Interviewer: What surface of the target does the binder cover?

Designer: A patch of strands, with neighboring loops and helices, on a VOC family protein from a Chloroflexota bacterium. It mixes hydrophobic and charged side chains. Every structure and outcome here is computed, and none is measured.

Interviewer: The target sequence is: MKARVDHVGVVVASLERTGQFVRDVLGLELTLEPPPLPGGVNTAFYGEGARVELIQIADAQARERRLGDAEARVEHIALEVEDVLALIEQLKAKGVRFTTDEPVQVRENLVVWTVPDTSAGVMWQLFSRARP

The starting 70-residue minibinder is: MSIEEELIELAVKVMEGKASTEELREFLKKHGISTNQLVKFYSKKYPDSVEAINYVQRLVWEMEQEAKKQ

Structure prediction before any mutation:
Amino acid sequence: MKARVDHVGVVVASLERTGQFVRDVLGLELTLEPPPLPGGVNTAFYGEGARVELIQIADAQARERRLGDAEARVEHIALEVEDVLALIEQLKAKGVRFTTDEPVQVRENLVVWTVPDTSAGVMWQLFSRARP
Amino acid sequence: MSIEEELIELAVKVMEGKASTEELREFLKKHGISTNQLVKFYSKKYPDSVEAINYVQRLVWEMEQEAKKQ
């Protein structure tokens, strides 16, 4: 399988604190700030190519459920693959479960997410371009 | 308001800390709705944002972890 890392999503206690480290210490520029998401979630992407997505959950209780007392945890890894439809069947045969029965089309992409308990503890966001 | 619309509103409230995961679980059980269907309904509501869909995925996973502890 040919794949590239599109981004790694990292839940953080503070966008400002972790963003300062990523910008000032690692030297990665802020390259995308999507509008706030439903549920009080704010994100920021750093870098080009393979990007780091910082994710802050505004609600303290929801943040604690995901993060505990940690400063950051990896939430998901996004991989662009050549043909996500073909890959799904191969991964199912190897015991991977997905959160939906079928891919979800989002703009020009088909996307699936793995259930972490069946995919080495990580939610893998796998996507490929939807055919015209 | 349809059941689908009520479900999406409840899911958003849970993500905002304004409702509990137990309330959402009971709603799903009452109406015979799977977590797979919740994700599909949510993705129809927010069809242009993978990031929004990621967060409902996370909510589903959290509910499953809580159920295992009980």
């Amino acid at each position: 399988m040919k794949a590239r890392v599109d981004h790694v999503g990292v839940v953080v206690a503070s966008l400002e604190r972790t963003g300062q480290f990523v910008r000032d210490v690692l030297g990665l520029e802020l390259t995308l700030e999507p509008p706030p998401l439903p549920g009080g979630v704010n994100t920021a992407f750093y870098g080009e190519g393979a990007r780091v997505e910082l994710i802050q959950i505004a609600d303290a209780q929801a943040r604690e459920r995901r993060l505990g007392d940690a400063e950051a945890r990896v939430e998901h890894i996004a991989l662009e693959v050549e043909d996500v439809l073909a890959l799904i069947e191969q991964l199912k045969a190897k015991g991977v479960r997905f959160t939906t029965d079928e891919p979800v089309q989002v703009r020009e992409n088909l996307v699936v997410w793995t259930v972490p308990d069946t995919s080495a503890g990580v939610m893998w966001q796998l996507f490929s371009r939807a055919r015209p | 308001m349809s059941i689908e619309e009520e479900l999406i509103e409840l899911a958003v409230k849970v993500m905002e800390g304004k409702a509990s995961t137990e309330e959402l679980r009971e709603f799903l059980k009452k109406h015979g709705i799977s977590t797979n269907q919740l994700v599909k309904f949510y993705s129809k509501k927010y069809p242009d944002s993978v990031e929004a869909i990621n967060y409902v995925q996370r909510l589903v996973w959290e509910m499953e972890q809580e159920a295992k502890k009980q």

What happens with E16K plus D48Q in the binder?

Designer: E16, in helix 1, rests on target G39, while loop residue D48 contacts target R107 and makes a backbone hydrogen bond to it. The pair is predicted to be deleterious. No reliable binding pose emerges, and either substitution could be responsible.

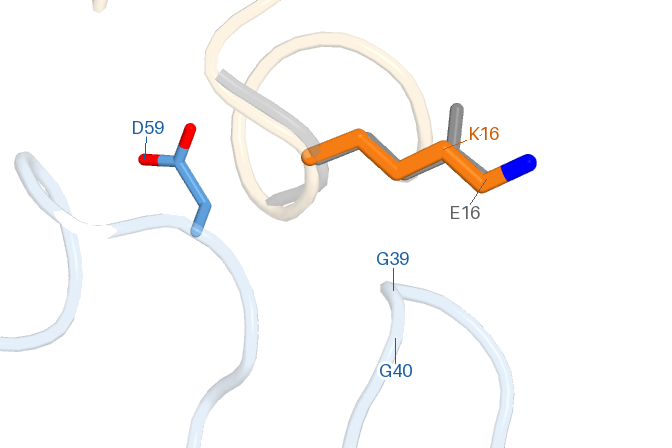
E16K overlaid on the parent's pose near target G39, G40 and D59, with the old side chain gray, the new orange and target residues blue. These views use one predicted model apiece and draw its polar contacts as dashes; the description keeps to bonds found in a majority of the models.

Interviewer: And D48V alone?

Designer: This replaces the same aspartate beside target R107, and the design is inferior by the score. Its placement is uncertain; valine may suit this polar loop poorly.

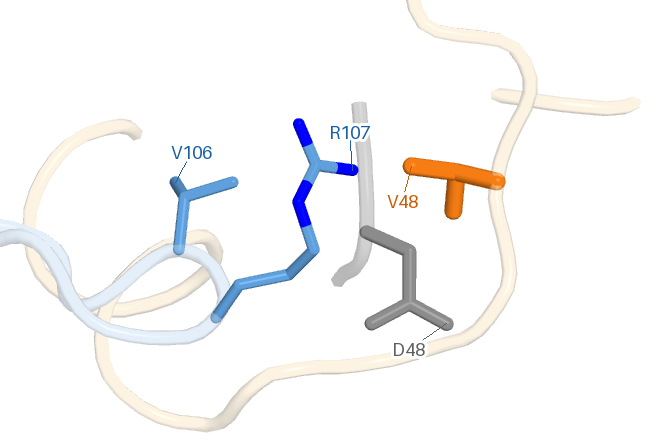
D48V overlaid on the parent's pose near target V106 and R107.

Interviewer: What about M15N with G17Y?

Designer: M15, in helix 1, grazes target P38, G39 and A62, and loop residue G17 grazes target D59. Together the substitutions are predicted to destabilize the complex. There is no dependable pose to explain why.

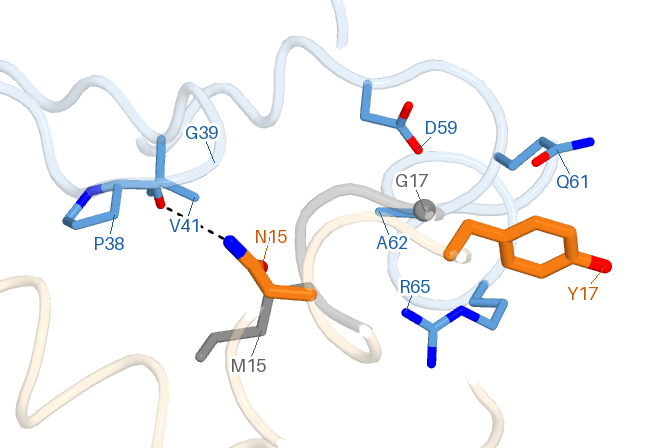
M15N and G17Y near target P38, G39, D59 and A62.

Interviewer: Y42R with Y55D?

Designer: Y42, in helix 3, brushes target P38, while Y55, in helix 4, lies against target V41 and I55. The design scores as inferior and cannot be placed confidently. Swapping aromatic rings for charges plausibly costs hydrophobic packing.

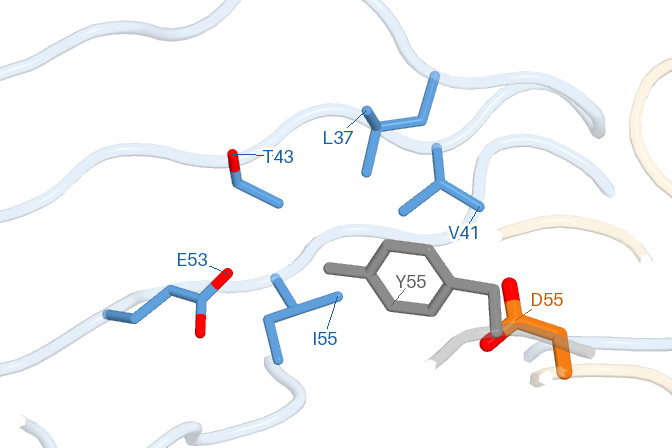
Y55D overlaid on the parent's pose near target L37, V41 and I55.

Interviewer: How does E62G fare?

Designer: E62, in helix 4, lightly contacts target R65 and R66. Glycine is predicted to be deleterious, leaving the pose unresolved. It may loosen the helix while removing a complementary charge.

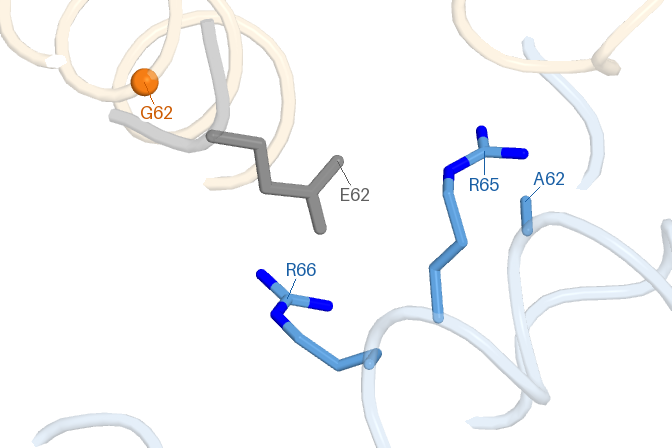
E62G near target A62, R65 and R66.

Interviewer: P47M with K68Y?

Designer: Loop residue P47 skims target Q105, V106 and R107, and K68, in helix 4, forms a salt bridge with target D117. The pair is predicted to destabilize the complex. No trustworthy pose results; losing either loop rigidity or the charge pair could matter.

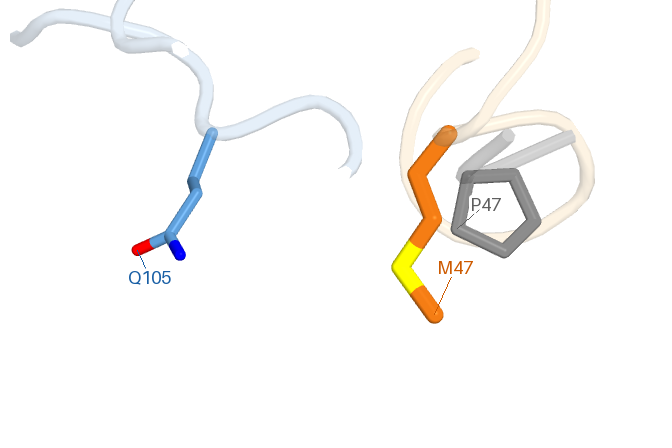
P47M overlaid on the parent's pose near target Q105.

Interviewer: What does Q65E do?

Designer: Q65, in helix 4, hydrogen-bonds to target D117. The substitution is predicted to be neutral. Glutamate trades that bond for a like-charge approach, suggesting the bond contributes little.

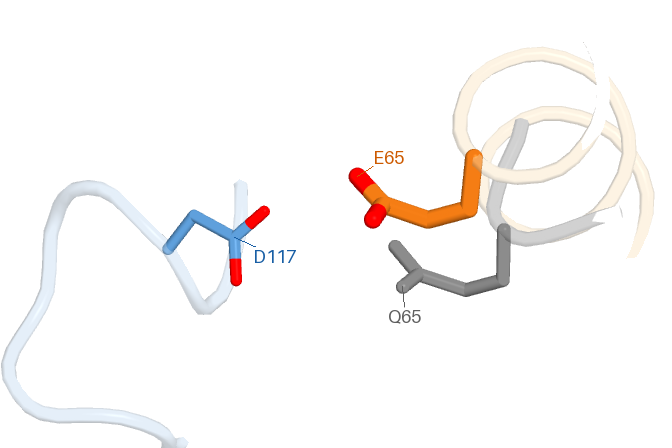
Q65E near target D117.

Interviewer: And V12N?

Designer: V12, in helix 1, just reaches target P38 and G39. The design is comparable by the score, so the starting design remains the parent. Asparagine stays similarly peripheral. Elsewhere, D48 gains a salt bridge to target R107 and N54 meets target H76, without evident benefit.

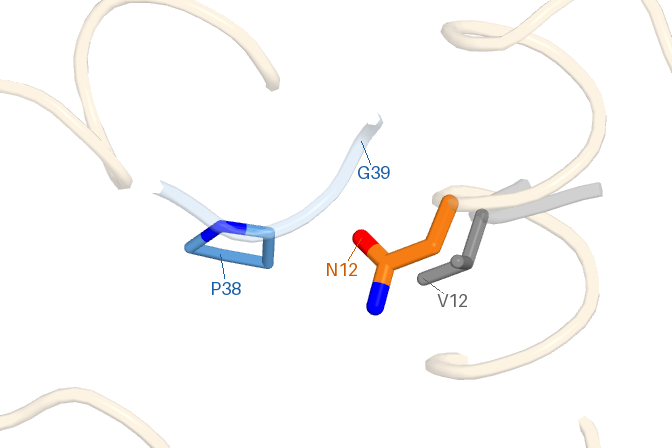
V12N near target P38 and G39.

Interviewer: What about Q57S?

Designer: Q57, in helix 4, hydrogen-bonds to target T99 and sits against target T99, W113 and M123. Serine is predicted to be strongly beneficial, and this design becomes the parent. Those contacts persist, while binder N36, S43 and N54 gain packing against target T99, V104 and H76, respectively. The smaller side chain probably lets the binder settle closer.

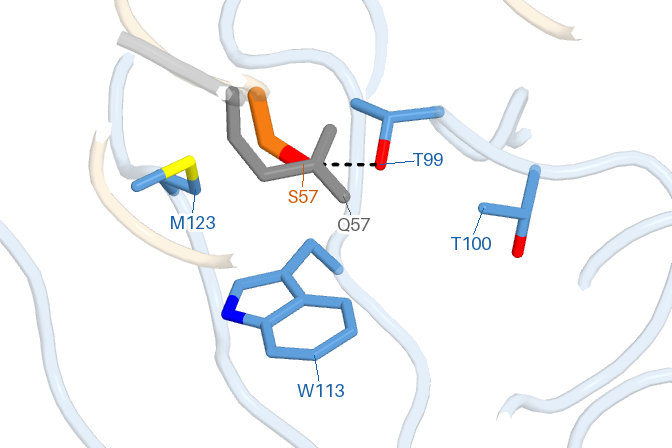
Q57S near target T99, W113 and M123.

Interviewer: N54E?

Designer: N54, in helix 4, hydrogen-bonds to target E75, H76, W113 and Q125. The substitution is predicted to destabilize the complex greatly. Glutamate keeps only the bonds to target H76 and W113 and approaches target E53 and E75, so repulsion in an acidic pocket is a likely cause.

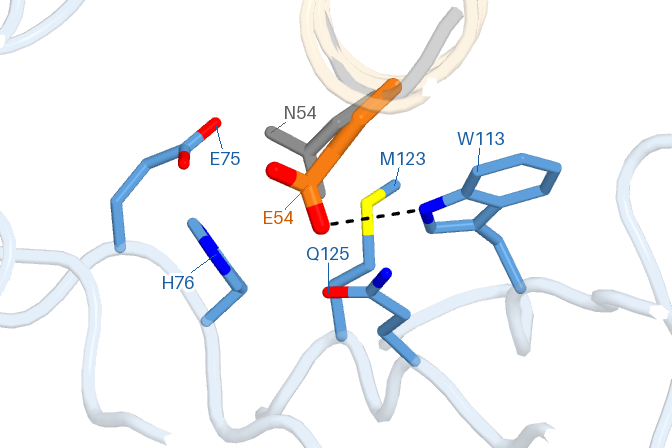
N54E near target E75, H76, W113 and Q125.

Interviewer: R58D with W61Y?

Designer: Both are in helix 4. R58 contacts target R66, E75 and M123, with a salt bridge and a backbone hydrogen bond to that glutamate; W61 rests on target P116. The design is inferior by the score. D58 pairs with target R66 but sits near the like charge of target E75, while Y61 spreads across target V115, P116 and D117. Repulsion may contribute, though the two effects are not separated.

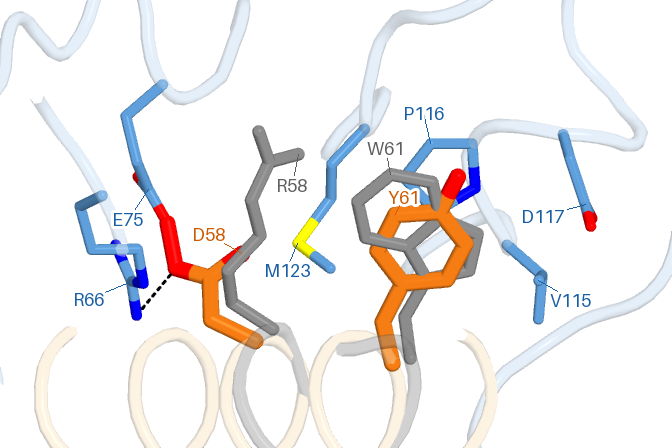
R58D and W61Y near target R66, E75, P116 and D117.

Interviewer: S57Q with R58Y?

Designer: S57 hydrogen-bonds to target T99, and R58 pairs with target E75. The combination is predicted to be deleterious. Y58 keeps the packing without the salt bridge, and binder N36 and S43 lose their packing on target T99 and V104. Those contacts arrived with serine, so restoring glutamine may undo the closer fit.

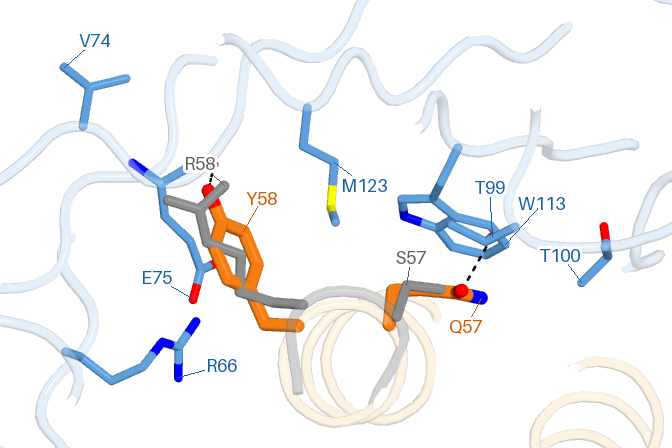
S57Q and R58Y near target R66, E75, T99 and W113.

Interviewer: How about E16D?

Designer: E16 lies against target G39. The design is far inferior by the score. Aspartate keeps that contact, although hydrogen bonds from N36 to target D101 and from N54 to target Q125 disappear. The local contacts do not explain so large an effect.

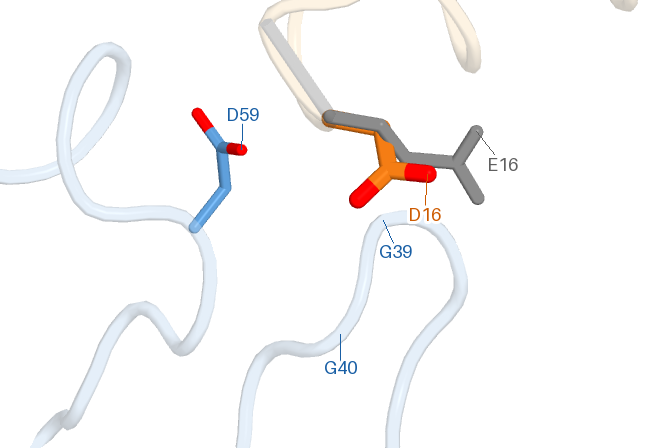
E16D near target G39, G40 and D59.

Interviewer: P47S with W61Y?

Designer: P47 grazes target Q105 and V106, and W61 contacts target P116. The pair is predicted to stabilize the complex, and both join S57 in the parent. S47 remains marginal, while Y61 reaches target V115, P116 and D117. That broader contact may help, but it also appears in the inferior design with R58D, and altered loop flexibility could contribute.

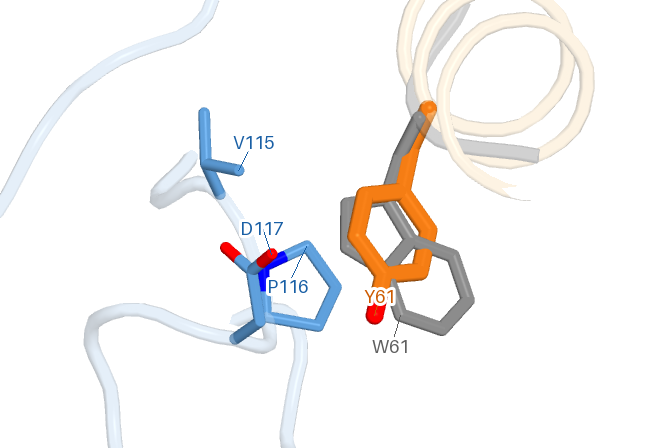
W61Y near target V115, P116 and D117.

Interviewer: And R58Y alone?

Designer: R58 still pairs with target E75, close to the positive target R66. Tyrosine is predicted to be beneficial and is carried forward. It lies against target R66, E75 and M123, and E62 gains a salt bridge to target R65. Arginine and aspartate each face a like charge here, which a neutral ring avoids. Its earlier showing may therefore reflect the accompanying S57Q, though the parent also differs.

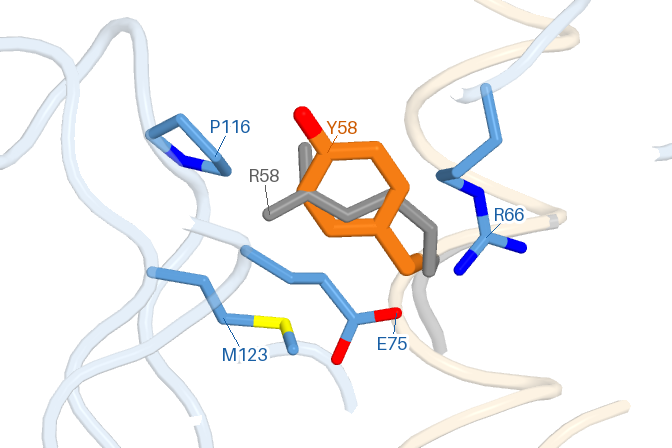
R58Y near target R66, E75 and M123.

Interviewer: What does S43F do?

Designer: S43, in helix 3, sits against target V104. Phenylalanine is predicted to be strongly deleterious. It also reaches target Q105, but binder N36, E51 and N54 lose contacts with target F98, F45 and Q125, respectively. Its bulk may wedge the surfaces apart.

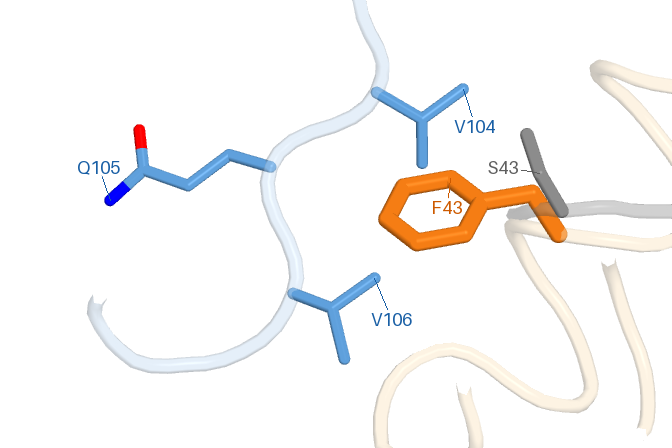
S43F near target V104, Q105 and V106.

Interviewer: And S49K?

Designer: Loop residue S49 brushes target L37 and V106. By the score, this design is far inferior to the parent. Lysine leans on target L37, and N54 loses its hydrogen bond to target E75. A long, charged side chain may fit poorly among these hydrophobic neighbors.

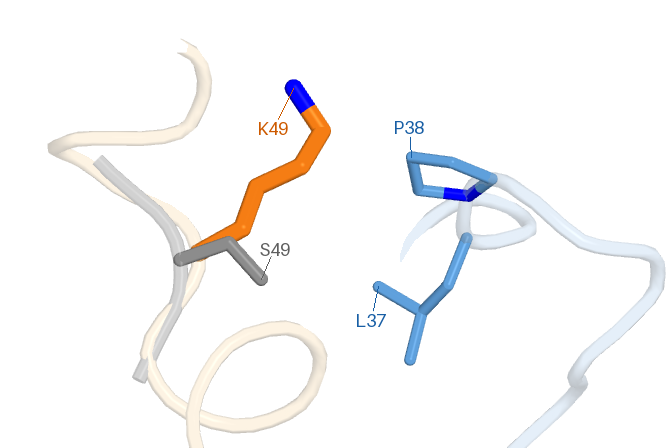
S49K near target L37 and P38.

Interviewer: Which design is best overall?

Designer: The one combining P47S, Q57S, R58Y and W61Y. It is far superior to the start by the score, with a confidently predicted interface. Its sequence is: MSIEEELIELAVKVMEGKASTEELREFLKKHGISTNQLVKFYSKKYSDSVEAINYVSYLVYEMEQEAKKQ

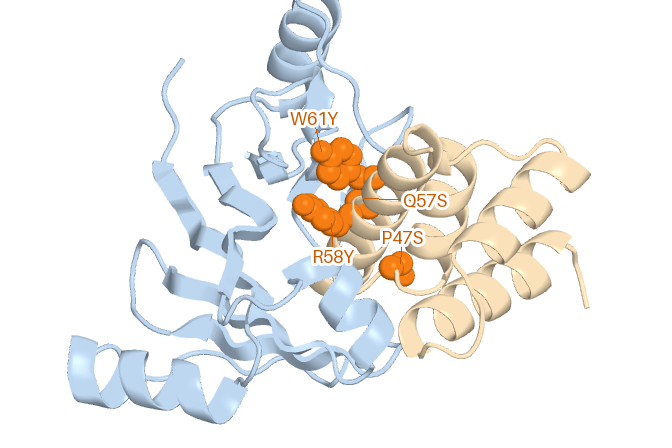
The final complex, with the target pale blue, the binder pale orange and the side chains at P47S, Q57S, R58Y and W61Y as orange spheres.

Interviewer: What does this target want from a binder?

Designer: The predictions favor an interface carried by helix 4. That means a neutral amide at 54, bonding to target E75, H76, W113 and Q125; a small polar residue at 57, beside target T99; and an uncharged aromatic at 58, between target R66 and E75. Tyrosine at 61, against target P116 and D117, is favored together with serine at 47.

They also favor keeping glutamate at 16 and 62 and aspartate at 48. The aromatic Y55 and the K68 salt bridge to target D117 look worth retaining, though that evidence comes from paired substitutions. They argue against negative charge at 54 and probably 58, glycine at 62, and large side chains at 43 or 49, where added local contact comes with losses elsewhere.